Student: I have two sequences, the target, Immunity protein 26 from Paracoccaceae, and a nanobody meant to bind it.
Target: MQPPQLADIFLIPLMDGDFAVGQVVNAKDTPEGTVLCILTLLKSAPDWPPSPIHYSEAIALVLTQTASLTDGTWQTVGFEAVPALERVFDLEKAVASNFENLTVHDPAILEAFVNACHGLYPWDGFPDSQFFTKLLIHPDRIPSTAKMKSQFPS
Starting nanobody: QVQLQESGGGLVQAGGSLRLSCAASGTIGKILAYGWYRQAPGKERELVASIFSDGIINYADSVKGRFTISRDNAKNTVYLQMNSLKPEDTAVYYCAVYIFDGDRRRGFSPYWGQGTQVTVSS

In silico complex, binder last:
Amino acid sequence: MQPPQLADIFLIPLMDGDFAVGQVVNAKDTPEGTVLCILTLLKSAPDWPPSPIHYSEAIALVLTQTASLTDGTWQTVGFEAVPALERVFDLEKAVASNFENLTVHDPAILEAFVNACHGLYPWDGFPDSQFFTKLLIHPDRIPSTAKMKSQFPS
Amino acid sequence: QVQLQESGGGLVQAGGSLRLSCAASGTIGKILAYGWYRQAPGKERELVASIFSDGIINYADSVKGRFTISRDNAKNTVYLQMNSLKPEDTAVYYCAVYIFDGDRRRGFSPYWGQGTQVTVSS
Repeated sequence: MQPPQLADIFLIPLMDGDFAVGQVVNAKDTPEGTVLCILTLLKSAPDWPPSPIHYSEAIALVLTQTASLTDGTWQTVGFEAVPALERVFDLEKAVASNFENLTVHDPAILEAFVNACHGLYPWDGFPDSQFFTKLLIHPDRIPSTAKMKSQFPS
Repeated sequence: QVQLQESGGGLVQAGGSLRLSCAASGTIGKILAYGWYRQAPGKERELVASIFSDGIINYADSVKGRFTISRDNAKNTVYLQMNSLKPEDTAVYYCAVYIFDGDRRRGFSPYWGQGTQVTVSS
């Protein structure tokens, strides 16, 4: 088992057989057993190397447990330069507070989130219908591919 | 197949307390959230409280400070501690379990319990 490392690019399985792309953007400063990641709307096959992820491709910046990265559920496929994130996240302040103001998200919730971004899971299907919207860097920019519960077979 | 068993309802005087339980069993995928809902006669079902696998908790405004949701992950069980009960809390209470199930699209709808009656007398 390899611990997740800064700049690792990883793939989250989607229900349609494709994969969503994310990247570890901090591992050394986060609480034990957690990493800070960006998640994107990019889809990829496992063949690598992908290009560096541009900041504008990130849709969420999340703190999560390492379990899915360490057990291979989220497959690491390489590494690339980490985009500059200071416009959306004050890393220095987060480190100083030991990330106490950020929720540590369960990887399974993030897996459901990226599926919802691609219209494979209902965007408003949780008890809080704004749950996934609140994970977005820009909550006013719900992915155009997202589908509401009413758009799924009952 | 997921089965839900609610318990803990009943009749109680205003100002009293009840503790509801809901145990999930069967072929359980990854539980993402639990919800407690209630429905009074002639009213729409409303969310009372929810707890997510990442620890986020939400309450309806009408129950904040009086009700507490909690869970026991080892038993796949969610609880609702209801204190300072009011006649307005009278309803059938339902648990809902939200599962991410990559095998079936049934993960788009929660699994529902059959409901347990809570009656708060003046």
How does the starting design sit?

Tutor: All three of its binding loops (CDRs) touch the target, around a helix and the loops beside it. In CDR1, the binder's Lys30 forms a salt bridge with the target's Asp106, and Leu32 rests on the target's Ala108, Ile109 and Phe126. In CDR2, Phe52 lies against a greasy patch that includes Ile109, Phe126, Pro127 and Phe131, while Ser53 and Asp54 hydrogen-bond to Asp106 and His105. In CDR3, Tyr98 covers Phe126 and Pro127, and Phe100 reaches Met15, Glu111, Ala112 and Tyr121. Residues are numbered sequentially along each chain. These structures are computed, and so is the direction of every binding change; no experiment has confirmed either.

Student: Take the mutant with methionine in place of Ile99 and glutamate in place of Phe108, both in CDR3. Ile99 only grazes the target's Tyr121, while Phe108 sits against Pro122 and Phe152. What happens?

Tutor: Predicted affinity is about unchanged, so the starting design remains the best design so far. Glu108 finds no lasting partner on the target, but the backbone of Met99 now hydrogen-bonds to Tyr121. Perhaps that bond offsets the lost greasy contact, though the pair can't be separated.

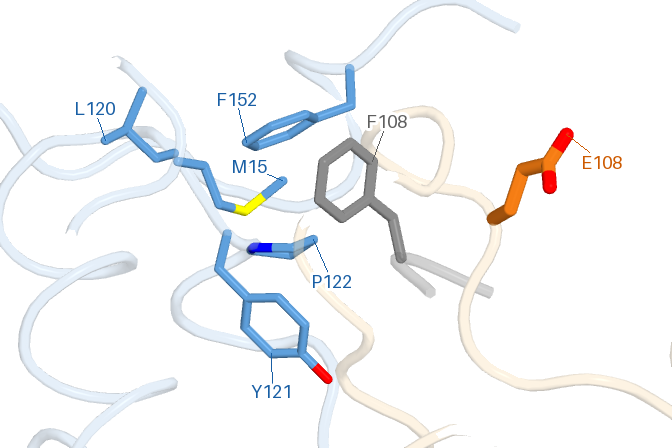
Glutamate in place of the binder's Phe108, near target residues Met15, Leu120, Tyr121, Pro122 and Phe152 (old side chain gray, new one orange, target blue). Each close-up shows one of several predicted models, with close polar atoms joined by dashes; the text counts only contacts that most of the models share.

Student: What about histidine in place of Phe108, on its own?

Tutor: This substitution is computed to be neutral, and it is not carried forward. His108 still touches the target's Pro122 and Phe152, and the binder's Phe100 picks up Asn115. Histidine is also a flat ring, which may be why it can stand in here.

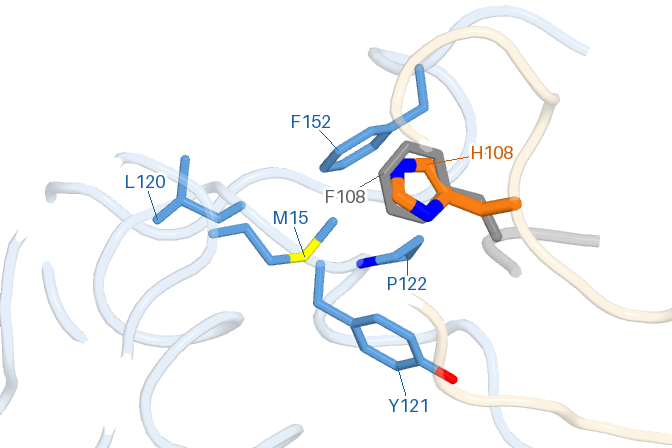
Histidine in place of the binder's Phe108, near target residues Met15, Leu120, Tyr121, Pro122 and Phe152.

Student: Next, asparagine in place of Tyr98. The tyrosine covers the target's Phe126 and Pro127, so a small polar residue is quite a change.

Tutor: Even so, predicted affinity is much the same, and the starting design stays in place. Asn98 keeps Phe126, gives up Pro127, and its side chain hydrogen-bonds to the backbone of Gly125. A polar contact seems to make up for lost ring surface.

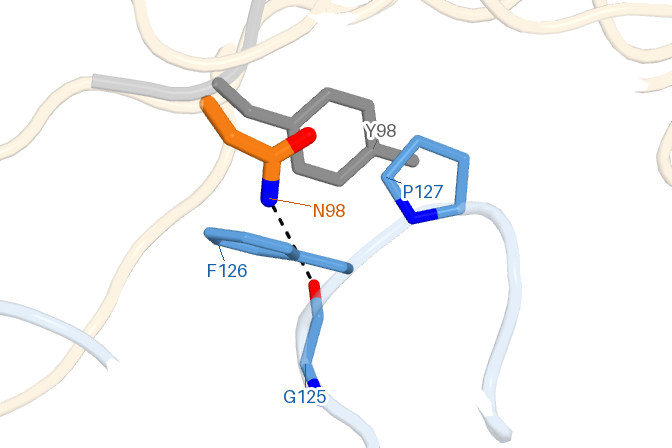
Asparagine in place of the binder's Tyr98, near target residues Gly125, Phe126 and Pro127.

Student: Now a double mutant: methionine in place of Leu32 in CDR1, and leucine in place of Ser109 in CDR3. Leu32 touches Ala108, Ile109 and Phe126; Ser109 has no steady contact.

Tutor: Together they are predicted neither to strengthen nor to weaken binding appreciably, so nothing is carried forward. Met32 keeps all three contacts and adds the target's Ala112 and Tyr121, while Leu109 still touches nothing steadily. The contacts don't explain why the wider reach brings no gain.

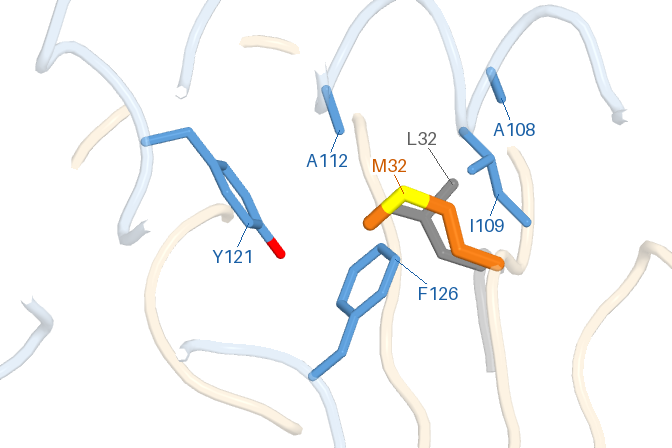
Methionine in place of the binder's Leu32, near target residues Ala108, Ile109, Ala112, Tyr121 and Phe126.

Student: Another pair: glutamate in place of Asp54 and methionine in place of Phe100. Asp54 touches Thr103 and Ile109 and hydrogen-bonds to His105; Phe100 spans Met15, Glu111, Ala112 and Tyr121.

Tutor: This mutant is computed to be favorable, with a clear gain, and becomes the best design so far. Glu54 keeps every contact of the aspartate and adds a side-chain hydrogen bond to the backbone of the target's Asp106. Met100 touches Ala108 and Glu111. Nearby, the binder's Arg104 forms a salt bridge with Glu111, and Phe108 moves off Pro122 and Phe152 onto Glu111 and Ala112. Glutamate's longer side chain plausibly helps, but the two substitutions come together, so neither can claim the gain.

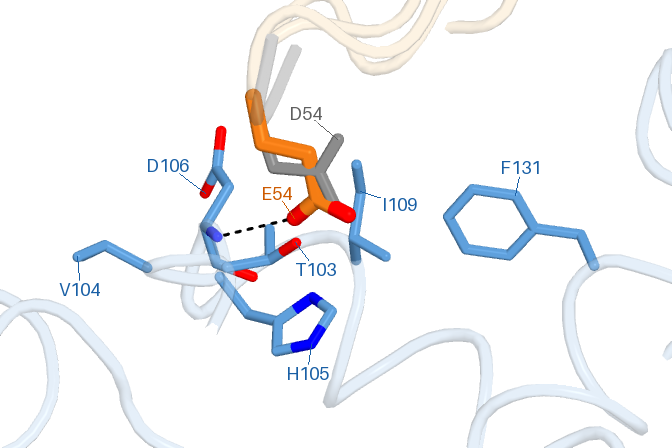
Glutamate in place of the binder's Asp54, near target residues Thr103, Val104, His105, Asp106, Ile109 and Phe131.

Student: From that design, try tyrosine in place of Phe108. The phenylalanine now touches Met15, Glu111, Ala112, Asn115 and Tyr121, and its backbone hydrogen-bonds to Tyr121.

Tutor: Predicted affinity barely moves, so the best design so far is kept. Tyr108 settles elsewhere, on the target's Tyr121, Pro122, Gly125 and Phe152, with a side-chain hydrogen bond to the backbone of Gly125. One set of contacts appears to be traded for another of similar worth.

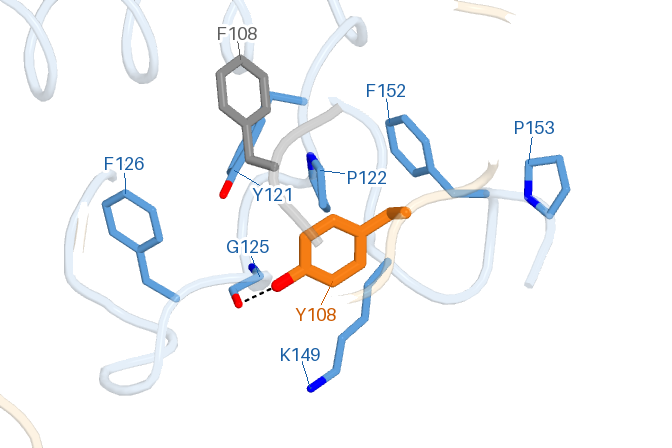
Tyrosine in place of the binder's Phe108, the old binder laid onto the new pose, near target residues Tyr121, Pro122, Gly125, Phe126, Lys149, Phe152 and Pro153.

Student: Then methionine in place of Tyr98 with histidine in place of Met100? Tyr98 touches Phe126 and Pro127, and Met100 touches Ala108 and Glu111.

Tutor: The pair is predicted to weaken binding by a large margin, and it is dropped. Yet Met98 still touches Phe126 and Pro127, and His100 keeps Ala108 and hydrogen-bonds to Glu111. Lys30 loses Ala108 and Phe52 loses Ile109, but these small shifts don't account for so large a drop.

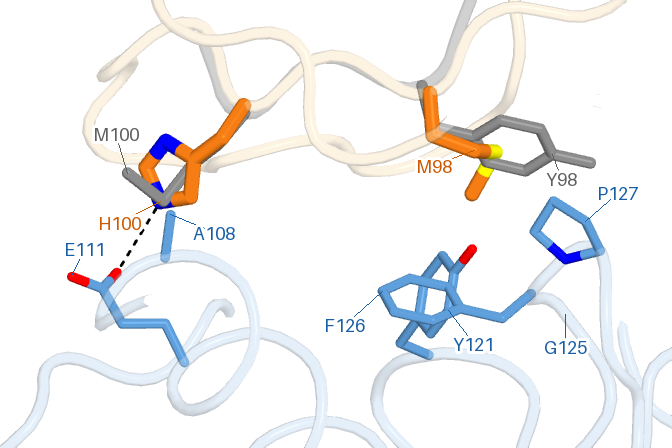
Methionine in place of the binder's Tyr98 and histidine in place of Met100, near target residues Ala108, Glu111, Tyr121, Gly125, Phe126 and Pro127.

Student: Glycine in place of Ser53 looks tiny. The serine's one contact is a hydrogen bond to the target's Asp106.

Tutor: Predicted affinity is far lower, and the mutant is set aside. Gly53 has no steady contact, though Glu54 now touches Asp106. Glycine has no side chain with which to replace the lost hydrogen bond, which is the likely reason.

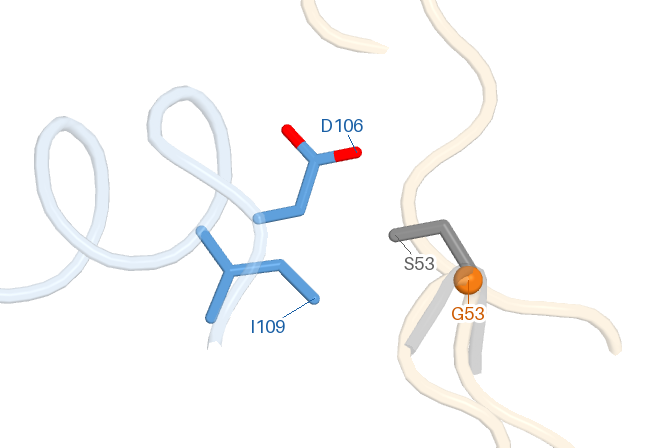
Glycine in place of the binder's Ser53, near target residues Asp106 and Ile109.

Student: What if position 53 carries a charge? Consider arginine in place of Ser53, along with glutamine in place of Phe52, which covers Ile109, Phe126, Pro127, Asp128 and Phe131.

Tutor: The combination is computed to be unfavorable, so it goes no further. Arg53 does form a salt bridge with Asp106, but Lys30 loses its own, and Glu54 loses its bond to the backbone of Asp106. Gln52 keeps only Phe126 and Phe131. The new charge pair probably replaces an old one rather than adding to it, though the two substitutions can't be judged apart.

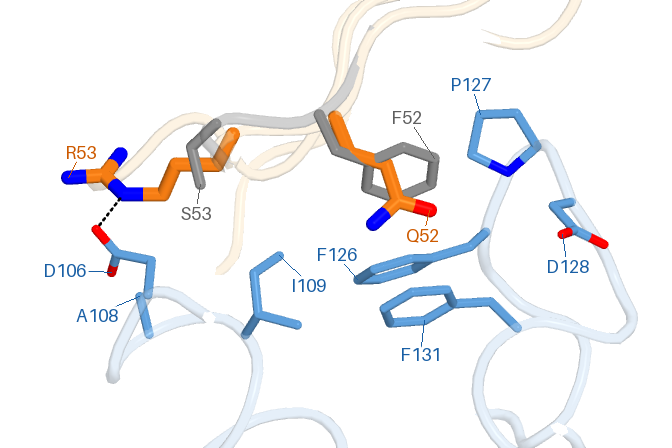
Glutamine in place of the binder's Phe52 and arginine in place of Ser53, near target residues Asp106, Ala108, Ile109, Phe126, Pro127, Asp128 and Phe131.

Student: How about serine in place of Glu54? That glutamate touches Thr103, His105 and Ile109, with hydrogen bonds to His105 and the backbone of Asp106.

Tutor: It is predicted to weaken binding greatly, and Glu54 stays. Ser54 merely brushes Thr103 and Val104, and both hydrogen bonds are gone. So is the one from Ser53 to Asp106. Serine is probably too short, and it lacks the negative charge.

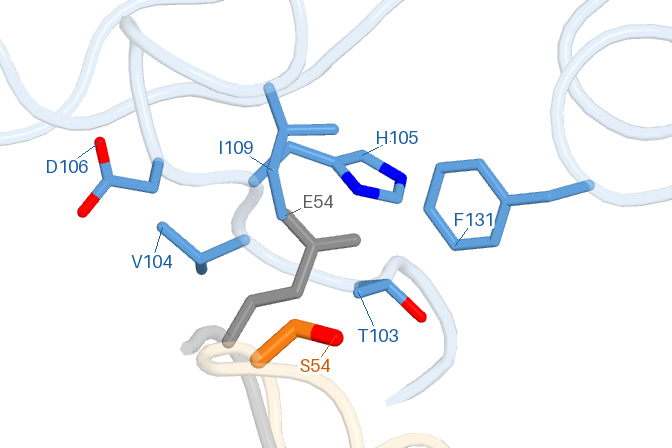
Serine in place of the binder's Glu54, near target residues Thr103, Val104, His105, Asp106, Ile109 and Phe131.

Student: Now asparagine in place of Ser53, which bonds to Asp106, plus glutamate in place of Tyr98, which covers Phe126 and Pro127.

Tutor: Predicted affinity is lower, and the best design so far stands. Asn53 keeps the hydrogen bond to Asp106. Glu98 hydrogen-bonds to the target's Tyr121 and still touches Phe126, but leaves Pro127, while Phe108 loses its backbone bond to Tyr121. A charged side chain may suit this greasy spot poorly, though asparagine at 53 could share the blame.

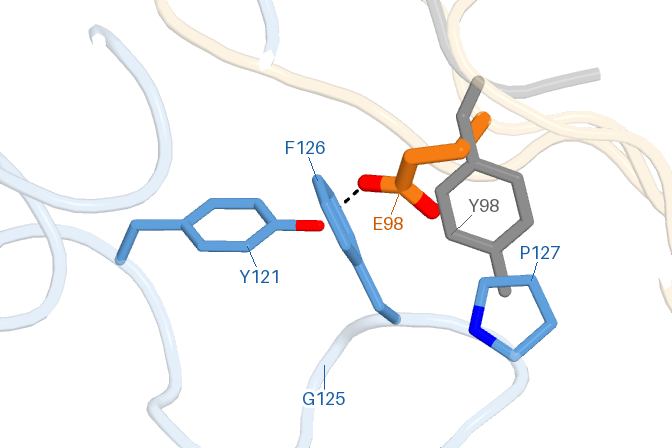
Glutamate in place of the binder's Tyr98, near target residues Tyr121, Gly125, Phe126 and Pro127.

Student: And tyrosine in place of Phe52, changing nothing else? The ring sits on Ile109, Phe126, Pro127, Asp128 and Phe131.

Tutor: This one is predicted to strengthen binding clearly, and it becomes the best design so far. Tyr52 still covers Ile109, Phe126, Pro127 and Phe131, and its side chain now hydrogen-bonds to the backbone of Asp128. Tyrosine likely keeps the greasy contact while adding a polar one, and here a single substitution accounts for the change.

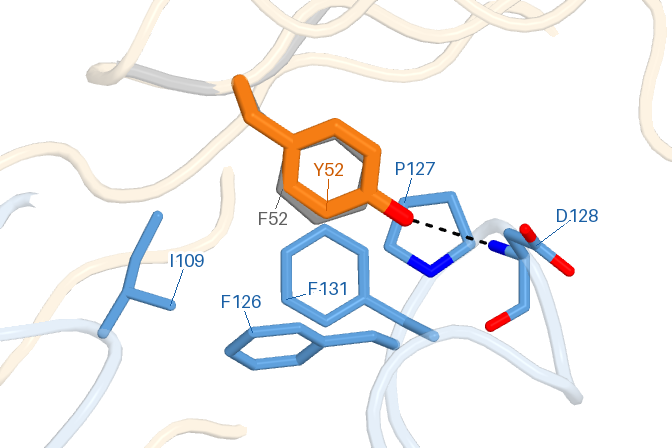
Tyrosine in place of the binder's Phe52, near target residues Ile109, Phe126, Pro127, Asp128 and Phe131.

Student: Would a bigger ring do as well? Take tryptophan in place of Tyr52, with histidine in place of Tyr98, which touches Phe126 and Pro127.

Tutor: Together they are computed to be strongly unfavorable, and neither is kept. Trp52 loses Ile109 and the hydrogen bond to Asp128, while His98 holds both of its contacts. Glu54, Ile56 and Asn58 each lose a contact too. The missing hydrogen bond may matter, but the pairing leaves the cause open.

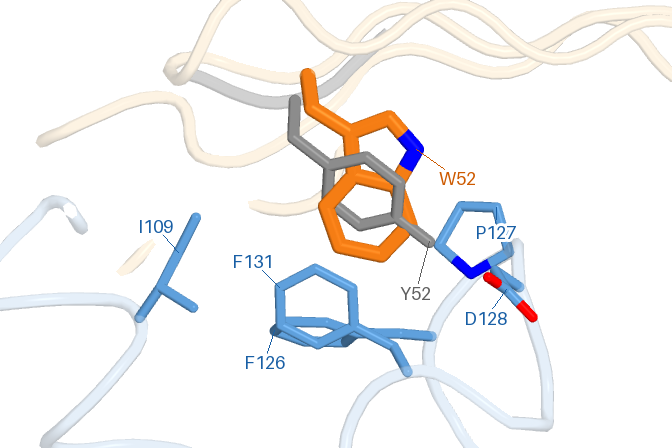
Tryptophan in place of the binder's Tyr52, near target residues Ile109, Phe126, Pro127, Asp128 and Phe131.

Student: Isoleucine in place of Leu32 is subtler. The leucine touches Ala108, Ile109 and Phe126.

Tutor: No real change in affinity is predicted, so Leu32 remains. Ile32 touches the same three target residues, as one might expect from a side chain of equal size and similar greasiness.

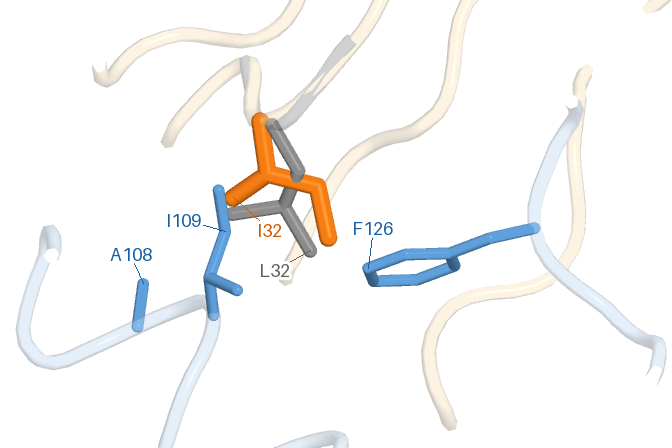
Isoleucine in place of the binder's Leu32, near target residues Ala108, Ile109 and Phe126.

Student: Finally, tryptophan in place of Ser50, a small CDR2 residue resting on the target's Pro127.

Tutor: Predicted affinity is lower, and Ser50 is retained. Trp50 still touches only Pro127. Phe108 gains Pro122 and Phe152, but Tyr52 loses Ile109, Glu54 loses Thr103 and Ile56 loses Phe131. The bulk of tryptophan may be disturbing its CDR2 neighbors.

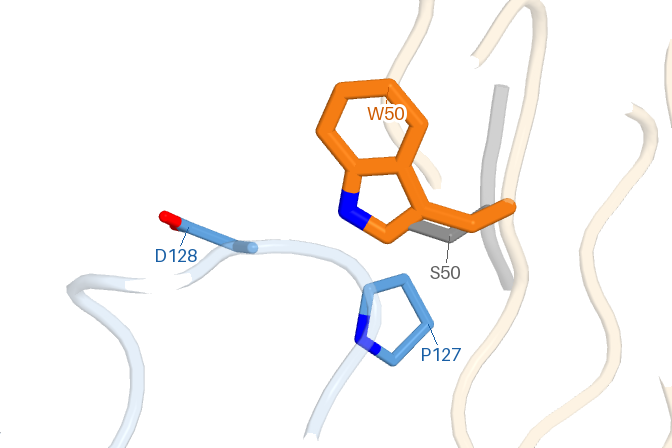
Tryptophan in place of the binder's Ser50, near target residues Pro127 and Asp128.

Student: So which design comes out best overall?

Tutor: The one with tyrosine at 52, glutamate at 54 and methionine at 100. Its predicted affinity is far higher than that of the starting design.
Final nanobody: QVQLQESGGGLVQAGGSLRLSCAASGTIGKILAYGWYRQAPGKERELVASIYSEGIINYADSVKGRFTISRDNAKNTVYLQMNSLKPEDTAVYYCAVYIMDGDRRRGFSPYWGQGTQVTVSS

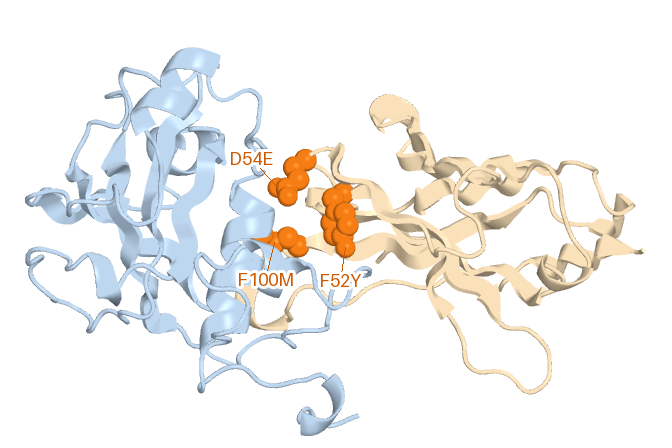
The whole final complex, target pale blue and binder pale orange, with the side chains that differ from the start shown as orange spheres.

Student: What does this target want from a binder, then?

Tutor: The predictions favor a CDR2 that mixes greasy and polar contacts. Position 52 wants an aromatic ring that can also hydrogen-bond: tyrosine improves on phenylalanine, while glutamine and tryptophan both fare worse, each alongside another substitution. Position 54 wants an acid with reach, to bond with His105 and the backbone of Asp106; serine is a poor substitute, though glutamate's edge over aspartate is tangled up with methionine at 100. Position 53 wants a small polar side chain facing Asp106. Glycine there costs a great deal, and arginine and asparagine appear only in weaker pairs. Position 50 is better small than bulky.

Elsewhere there is more freedom. Position 32 accepts leucine, isoleucine or methionine against Ala108 and Ile109, and position 108 tolerates several side chains. Position 98 is less clear: asparagine is neutral in the starting design, but methionine, glutamate and histidine all appear in losing pairs. Lys30 and Arg104 offer positive charge to the target's Asp106 and Glu111, which makes chemical sense, although neither is ever substituted. Above all, avoid stripping away the polar partners at 53 and 54, or crowding CDR2 at position 50.